Editing an antibody Fv against a DUF4325 domain-containing protein

The target is a DUF4325 domain-containing protein from Eubacteriales: MHDVKVYLEFDKMITSLAGNRLGREVYKKQIADKMTDKGVLAILPEYIEDIASSFYEGIFAELKEKYGTERAHELLSIYTNNEYINNKMNDIRETYGV

The starting Fv, with heavy and light chains each numbered sequentially: VH: EVQLQESGPSLVKPSQTLSLTCSVTGDSSKKKEVSWIRKFPGNKLEYMGYILYSGSTHYHPSLKSRISITRDTSKNQYYLQLNSVTTEDTATYYCARERGEYWGQGTSVTVSS VL: DIVLTQSPATLSVTPGDSVSLSCRASQSVVDDLHWYQQKSHESPRLLIKYADQLLSGIPSRFSGSGSGTDFTLSINSVETEDFGMYFCQQDLKWPSTFGGGTKLEIK

The predicted pose of the binder on its target:
Amino acid sequence: MHDVKVYLEFDKMITSLAGNRLGREVYKKQIADKMTDKGVLAILPEYIEDIASSFYEGIFAELKEKYGTERAHELLSIYTNNEYINNKMNDIRETYGV
Amino acid sequence: EVQLQESGPSLVKPSQTLSLTCSVTGDSSKKKEVSWIRKFPGNKLEYMGYILYSGSTHYHPSLKSRISITRDTSKNQYYLQLNSVTTEDTATYYCARERGEYWGQGTSVTVSS
Amino acid sequence: DIVLTQSPATLSVTPGDSVSLSCRASQSVVDDLHWYQQKSHESPRLLIKYADQLLSGIPSRFSGSGSGTDFTLSINSVETEDFGMYFCQQDLKWPSTFGGGTKLEIK
Repeated sequence: MHDVKVYLEFDKMITSLAGNRLGREVYKKQIADKMTDKGVLAILPEYIEDIASSFYEGIFAELKEKYGTERAHELLSIYTNNEYINNKMNDIRETYGV
Repeated sequence: EVQLQESGPSLVKPSQTLSLTCSVTGDSSKKKEVSWIRKFPGNKLEYMGYILYSGSTHYHPSLKSRISITRDTSKNQYYLQLNSVTTEDTATYYCARERGEYWGQGTSVTVSS
Repeated sequence: DIVLTQSPATLSVTPGDSVSLSCRASQSVVDDLHWYQQKSHESPRLLIKYADQLLSGIPSRFSGSGSGTDFTLSINSVETEDFGMYFCQQDLKWPSTFGGGTKLEIK
């Protein structure tokens, strides 16, 4: 159960999230200072239509380096109503065994 | 530390099935993917496919009719089958994990009469 | 498939020289471009992931740069242990593909 919600924002007309560097930057700028031991629920804007594994790896990268893969995914969850993105995130998590 | 080791025949006749095994040891989490990659004579690398912990597989489109990747989770072993081989399948075959952070030693396979 | 073109095919240098190896993608891979080293009789070794992120244990004389379609692997002051093959790989779009390689050899 997460005790903080963060509504992610993107400065450009971005509908597809890609780039490991972008993922790392989003975590650092929008999530890191709100992280708690109970974790953060990060909410994607509805205009996001796709997510690449590079971005997903980027947004989790600092947490994985600090706490390991399993704990990182306990601390950070990404929420969307878009079932296409939910399915892609499940596939990505499966490559890490979470 | 994770270690991968390929095993199987070094010589296969044309039209036969190539069968290889990847044995994984030293992993604290068995839930990660295993990939098969081959290197042809002339140093060309081809990503053949991978299998996820769920058993879901993804194959290179050019191999899809001939390839099968499976696993036995109790043995922590992963298997490659490539049907109807030709001399063009002569290569060194590798298994890998963690998106290329860990590789096996590779096993050389020659397809020849 | 995304084609990766590596140049030069062969690069002959003396230890101590600094070199740059090129990888060009047929379409943008953003930063999903990775570099491997493969020495004779060894397995590939991941050096750099996501264009510029050096893996732990890789000497700092290796560095990467680029985004989109044009990428560079740089080796500052080549050492004798660095001779071998270098491959780039993209993993943005399936199937994942490799470049044809650059052979780094002693002059």

All structures here are computed, and every statement about binding is a prediction drawn from a modeled interface rather than a measurement.

Variant 1, heavy S54H + light D31A, is a far poorer predicted binder than the starting design, which remains the incumbent. In the incumbent, heavy S54 in CDR-H2 hydrogen-bonds to target E94, and light D31 in CDR-L1 to the backbone of target N20 and R21. Alanine has no side-chain acceptor for those bonds. The variant cannot be placed reliably, so its contacts are unknown.

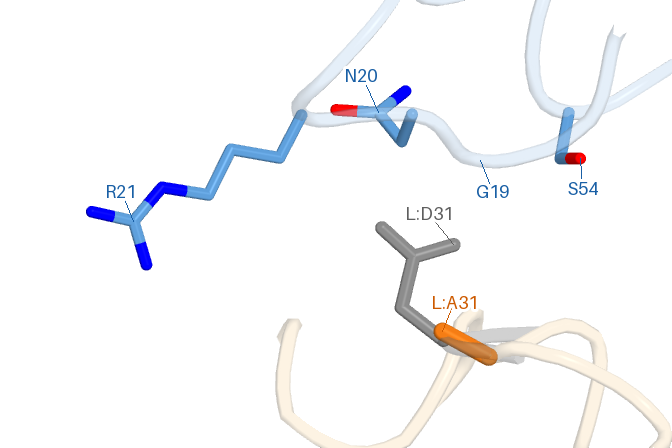
Light D31A beside target G19, N20 and R21, with the old side chain gray, the new one orange and target residues blue. Throughout, dashed lines are the polar contacts of just the one model drawn; some don't hold up in repeat predictions, and the text doesn't count them.

Variant 2, heavy E33M + L52E with light D31H + D32E, is expected to reduce affinity sharply. Heavy L52 rests against target E94 and T95, where a glutamate could be repelled. Light D31 also loses its carboxylate, and without a dependable model the effects cannot be separated.

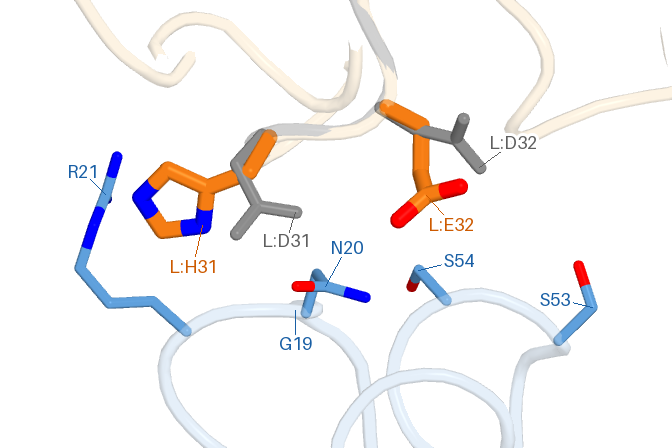
Light D31H + D32E overlaid on the incumbent's pose, near target N20, R21, S53 and S54.

Variant 3, heavy L52R + light Y50S, badly underperforms in silico. Light Y50 in CDR-L2 lies across target N20, S54 and E57 and hydrogen-bonds to E57. Serine is probably too short for either job, though the binding mode is unresolved and the arginine may contribute.

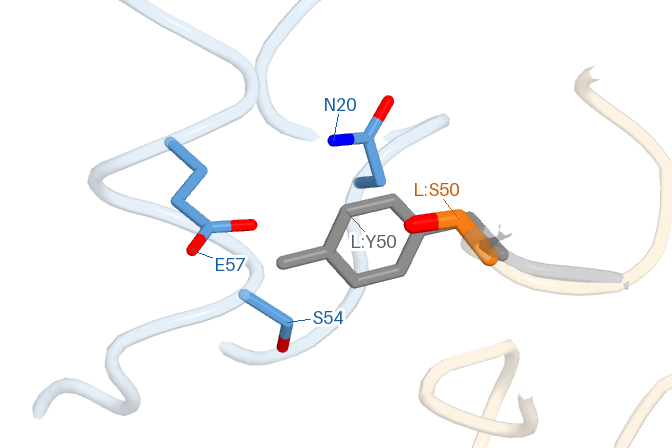
Light Y50S with target N20, S54 and E57.

Variant 4, heavy K31S + E33L with light D31L + Y50F, is predicted to be very damaging. No trustworthy complex emerges. The light edits remove the groups that bond to target N20, R21 and E57, suggesting that hydrophobic bulk does not replace them.

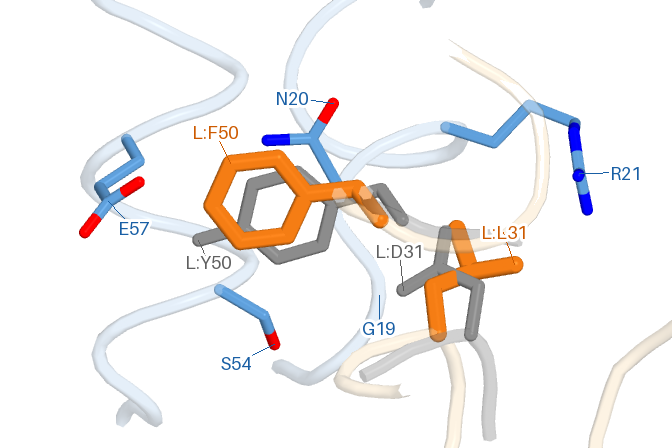
Light Y50F + D31L overlaid on the incumbent's pose, near target N20, R21 and E57.

Variant 5, light V30I + D31R, is predicted to weaken binding greatly, and its placement is uncertain. Light V30 contacts target A18, and isoleucine is a modest change. The charge reversal looks more suspect: light D31 caps backbone amides at the start of a target helix, a site that generally suits an anion.

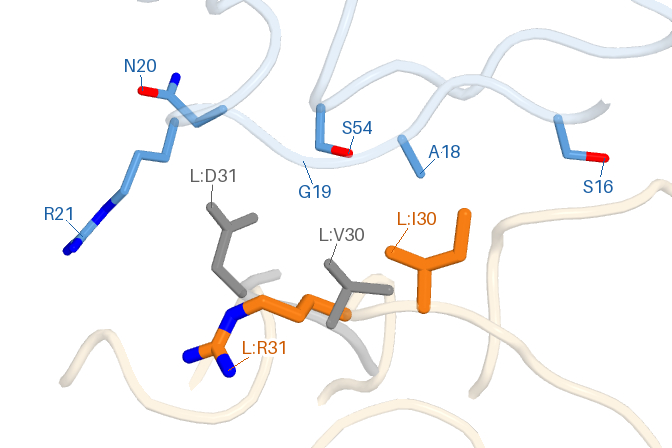
Light V30I + D31R near target A18, G19, N20 and R21.

Variant 6, heavy K31R + R99P, is a much poorer predicted binder. Heavy R99 in CDR-H3 hydrogen-bonds to target S53 and forms a salt bridge with E57. Proline can do neither and may distort the loop, though the model is too uncertain to show this.

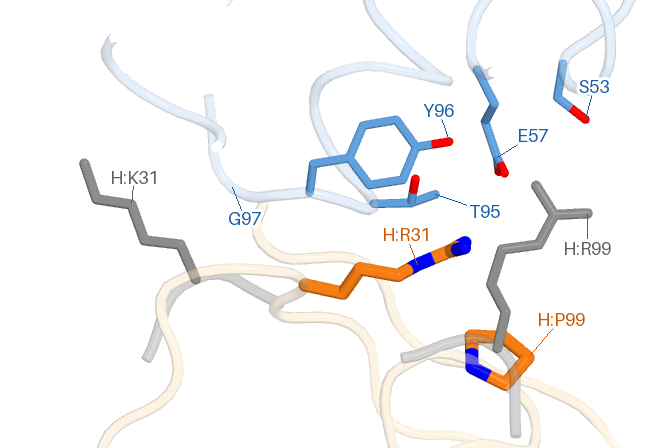
Heavy K31R + R99P overlaid on the incumbent's pose, near target S53, E57 and G97.

Variant 7, heavy L52I + light D32E, is expected to reduce affinity severely and yields no reliable complex. Both edits are conservative, and light D32 only grazes target S53 and S54. The old contacts do not explain so large a loss.

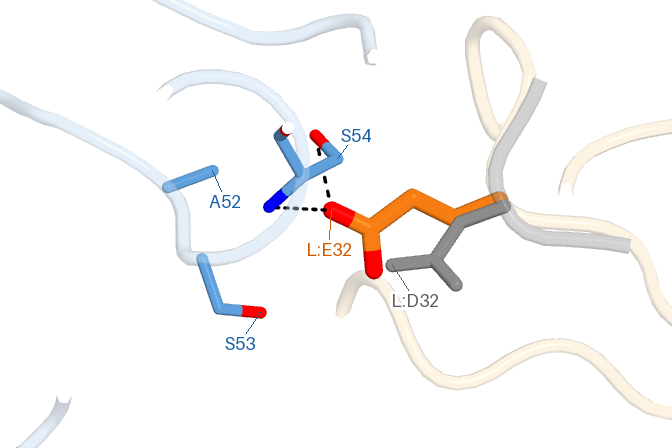
Light D32E with target A52, S53 and S54.

Variant 8, heavy S54N + light D32F, also underperforms heavily in silico. Asparagine may not reproduce the short reach of heavy S54 to target E94, and phenylalanine puts a large ring beside the target's serines. Both ideas are tentative, since the variant finds no settled position.

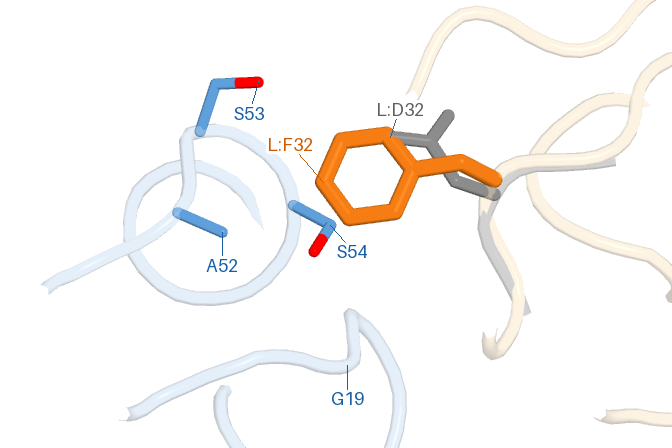
Light D32F overlaid on the incumbent's pose, near target A52, S53 and S54.

Variant 9, heavy K31Q + K32S + S54W with light D31N, is predicted to be highly damaging. The heavy CDR-H1 lysines had contacted target G97 and Y96. These are replaced along with the hydroxyl at heavy 54 and the charge at light 31, and no credible model remains to apportion the loss.

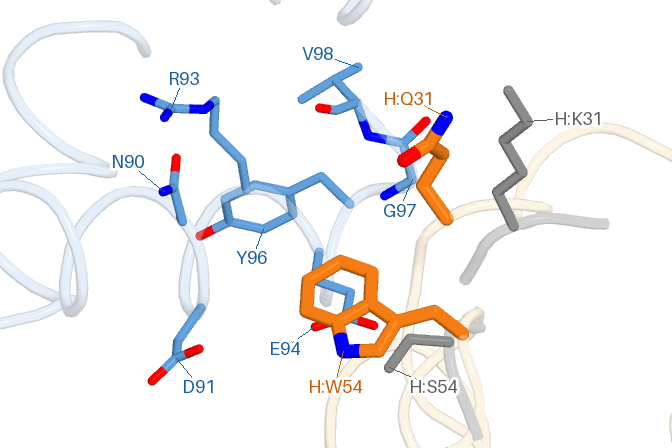
Heavy S54W + K31Q overlaid on the incumbent's pose, near target E94, Y96 and G97.

Variant 10, heavy R99K + light D31E, is predicted to weaken binding. Light E31 preserves the backbone bonds to target N20 and R21. Heavy K99 still bonds to target S53 but lacks the salt bridge to E57, which light K49 picks up. Light Q53 also loses its bond to target R24, so keeping both charges does not preserve the geometry.

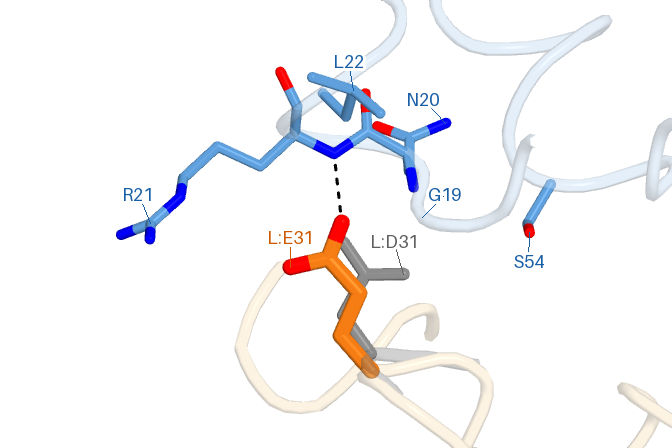
Light D31E with target G19, N20 and R21.

Variant 11, heavy E33D + light D32T, is a far poorer predicted binder. Heavy D33 sits more firmly against target T95, but heavy L52 loses T95, heavy S54 fits less closely against target E94, and light V30 leaves target A18. These scattered losses suggest a shifted fit.

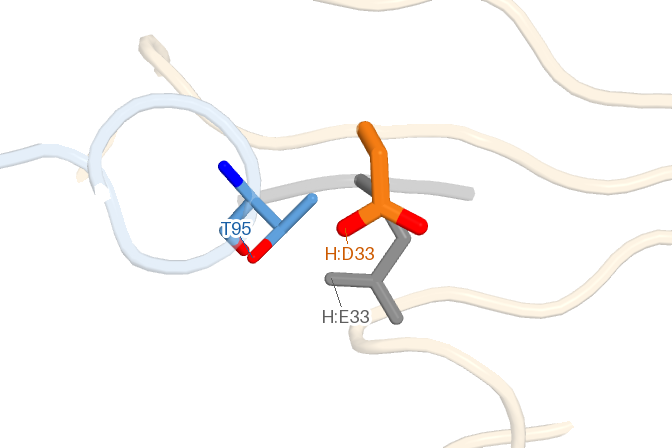
Heavy E33D with target T95.

Variant 12, heavy L52E + light L92I, is expected to reduce affinity substantially and cannot be positioned with confidence. Light L92 in CDR-L3 only brushes target A52, so an acid replacing the leucine beside target E94 seems the likelier problem.

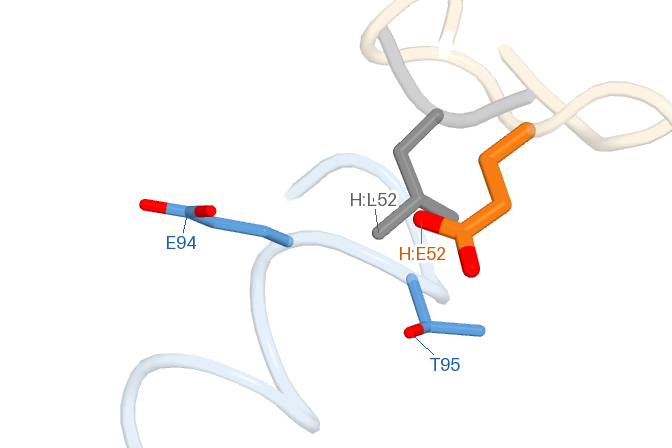
Heavy L52E with target E94 and T95.

Variant 13, light D32E + Q53E, falls far short of the incumbent in silico, with no dependable structure. Light Q53 hydrogen-bonds to target N20 and R24; glutamate might suit the arginine but lacks the amide donor. Every replacement of light D32 so far accompanies a large loss, though never alone.

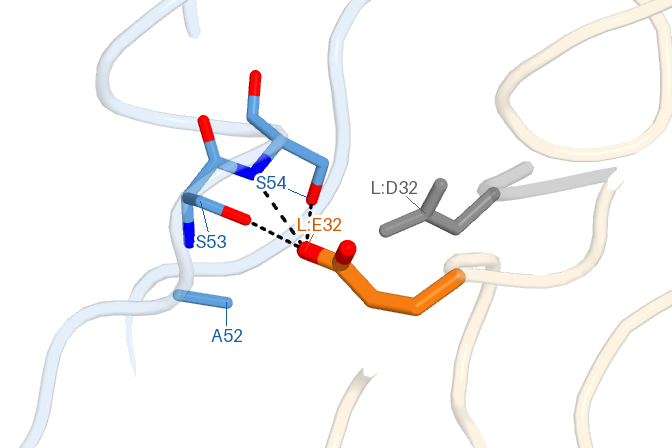
Light D32E beside target A52, S53 and S54.

Variant 14, heavy K32G + E33Q, is predicted to strengthen binding and becomes the incumbent. Glycine gives up the lysine's contact with target Y96 and only skims E94 through G97. Heavy Q33 nestles against target T95, which the glutamate hardly reached, and makes a backbone-to-backbone hydrogen bond with it. Added flexibility and the loss of an acid may together bring CDR-H1 closer to this helix end.

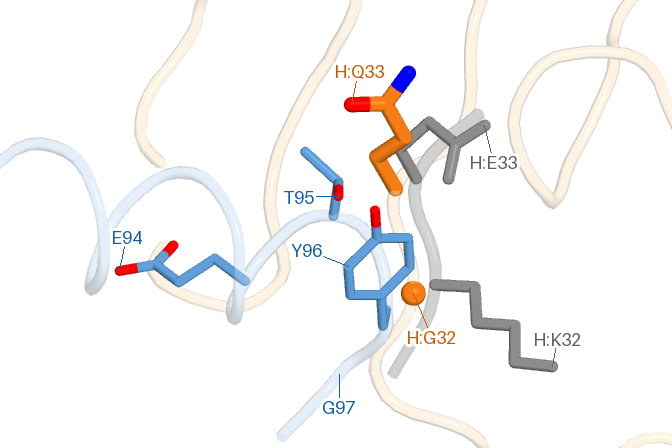
Heavy K32G + E33Q with target E94, T95, Y96 and G97.

Variant 15, heavy S56K + R99K, is expected to enhance affinity further, and both edits are carried forward. Heavy S56 had no steady contact, whereas lysine reaches target D91 and forms a salt bridge. Heavy K99 retains the interactions with target S53 and E57 and adds contact with T95. R99K also appears in the unfavorable variant 10, so its value may depend on the accompanying edits.

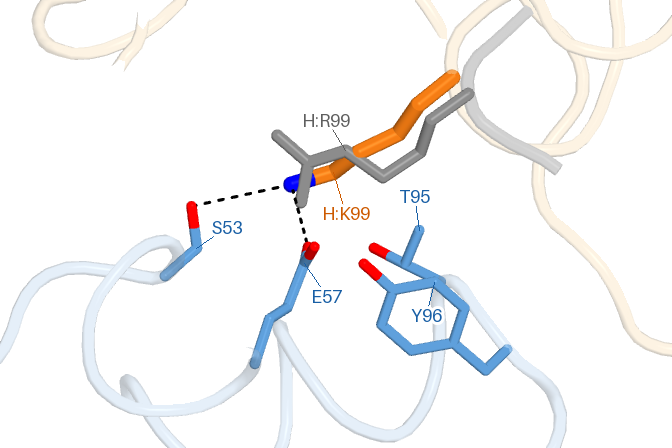
Heavy R99K with target S53, E57 and T95.

Variant 16, heavy S54M + light Q53Y, underperforms the new incumbent in silico. Methionine keeps the backbone bond to target E94 but loses the side-chain one. Tyrosine trades hydrogen bonds to target N20 and R24 for contact with R24 and A61 and a bond to E65. Light D52 gains a salt bridge to target R24, but light K49 comes near target K64, a possible repulsion.

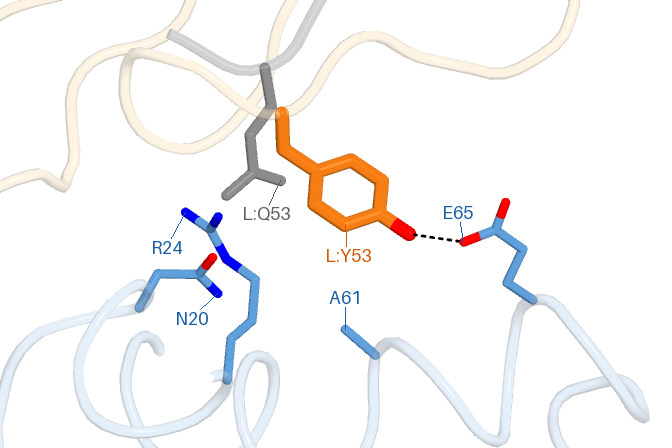
Light Q53Y with target N20, R24, A61 and E65.

Variant 17, heavy G32Y with light Y50F + D52P + Q53N, is a poorer predicted binder. Heavy Y32 contacts target Y96 and G97, and CDR-H1 gains backbone bonds and a salt bridge. However, light F50 loses the hydrogen bond to target E57, P52 the salt bridge to R21, and N53 the bond to R24. The polar losses in CDR-L2 plausibly outweigh the gains.

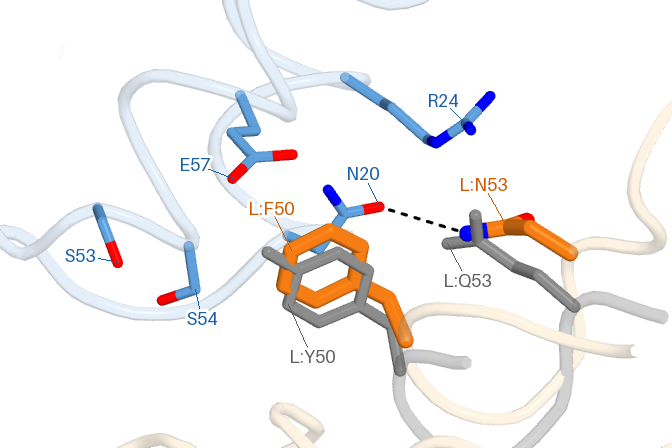
Light Y50F + Q53N with target N20, R24 and E57.

Variant 18, heavy H58N + E98H with light V30I + L92A, is predicted to be advantageous and replaces the incumbent. Heavy H98 lies against target Y96, where the glutamate had no steady contact, and light K49 gains a salt bridge to target E57. Heavy N58 and light A92 shed faint contacts, light I30 only grazes target A18 and G19, and light Q53 loses its bond to target N20. The new ring contact and removal of an acid are plausible causes, but no edit is isolated.

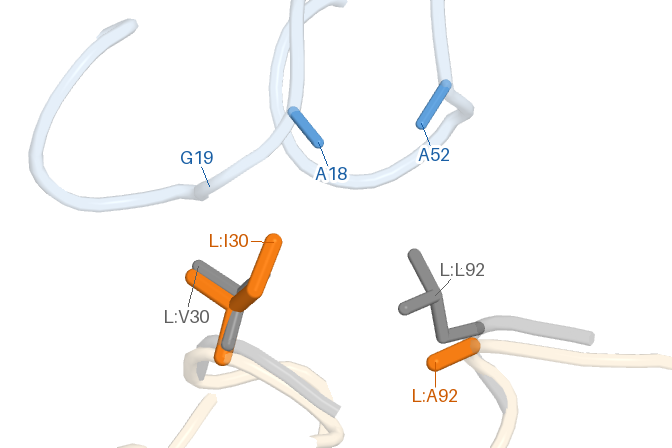
Light V30I + L92A near target A18, G19 and A52.

Variant 18 is the best design overall, a far better predicted binder than the start, with a confidently modeled interface. It carries heavy K32G + E33Q + S56K + H58N + E98H + R99K and light V30I + L92A.

The final sequences are: VH: EVQLQESGPSLVKPSQTLSLTCSVTGDSSKKGQVSWIRKFPGNKLEYMGYILYSGKTNYHPSLKSRISITRDTSKNQYYLQLNSVTTEDTATYYCARHKGEYWGQGTSVTVSS VL: DIVLTQSPATLSVTPGDSVSLSCRASQSVIDDLHWYQQKSHESPRLLIKYADQLLSGIPSRFSGSGSGTDFTLSINSVETEDFGMYFCQQDAKWPSTFGGGTKLEIK

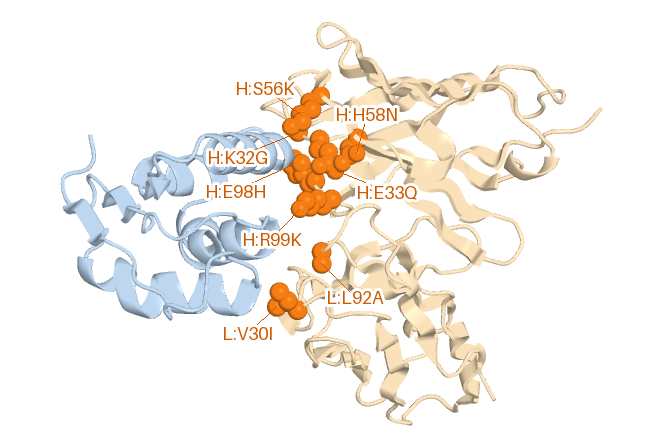
The final complex, with the target pale blue, the binder pale orange and side chains that differ from the start as orange spheres.

Around target N20, R21 and R24, the predictions favor polar light-chain partners: aspartate at 31 for the exposed backbone amides, aspartate at 52 for R21, and glutamine at 53 for R24. At target E57 they favor the ring and hydroxyl of light Y50, with positive charge from heavy 99 and light K49.

Along target D91 to G97, they favor lysine at heavy 56 for D91, leucine at heavy 52 against D91 and E94, and a small hydroxyl at heavy 54 for E94. Glycine and glutamine at heavy 32 and 33 suit backbone pairing with target E94 and T95, while heavy H98 and K31 cover Y96 and G97.

The predictions discourage acids near target E94, stripping polar groups from CDR-L2, and replacing light D31, light D32, heavy L52 or heavy S54. Because every edit comes in combination, these preferences remain inferences about individual positions.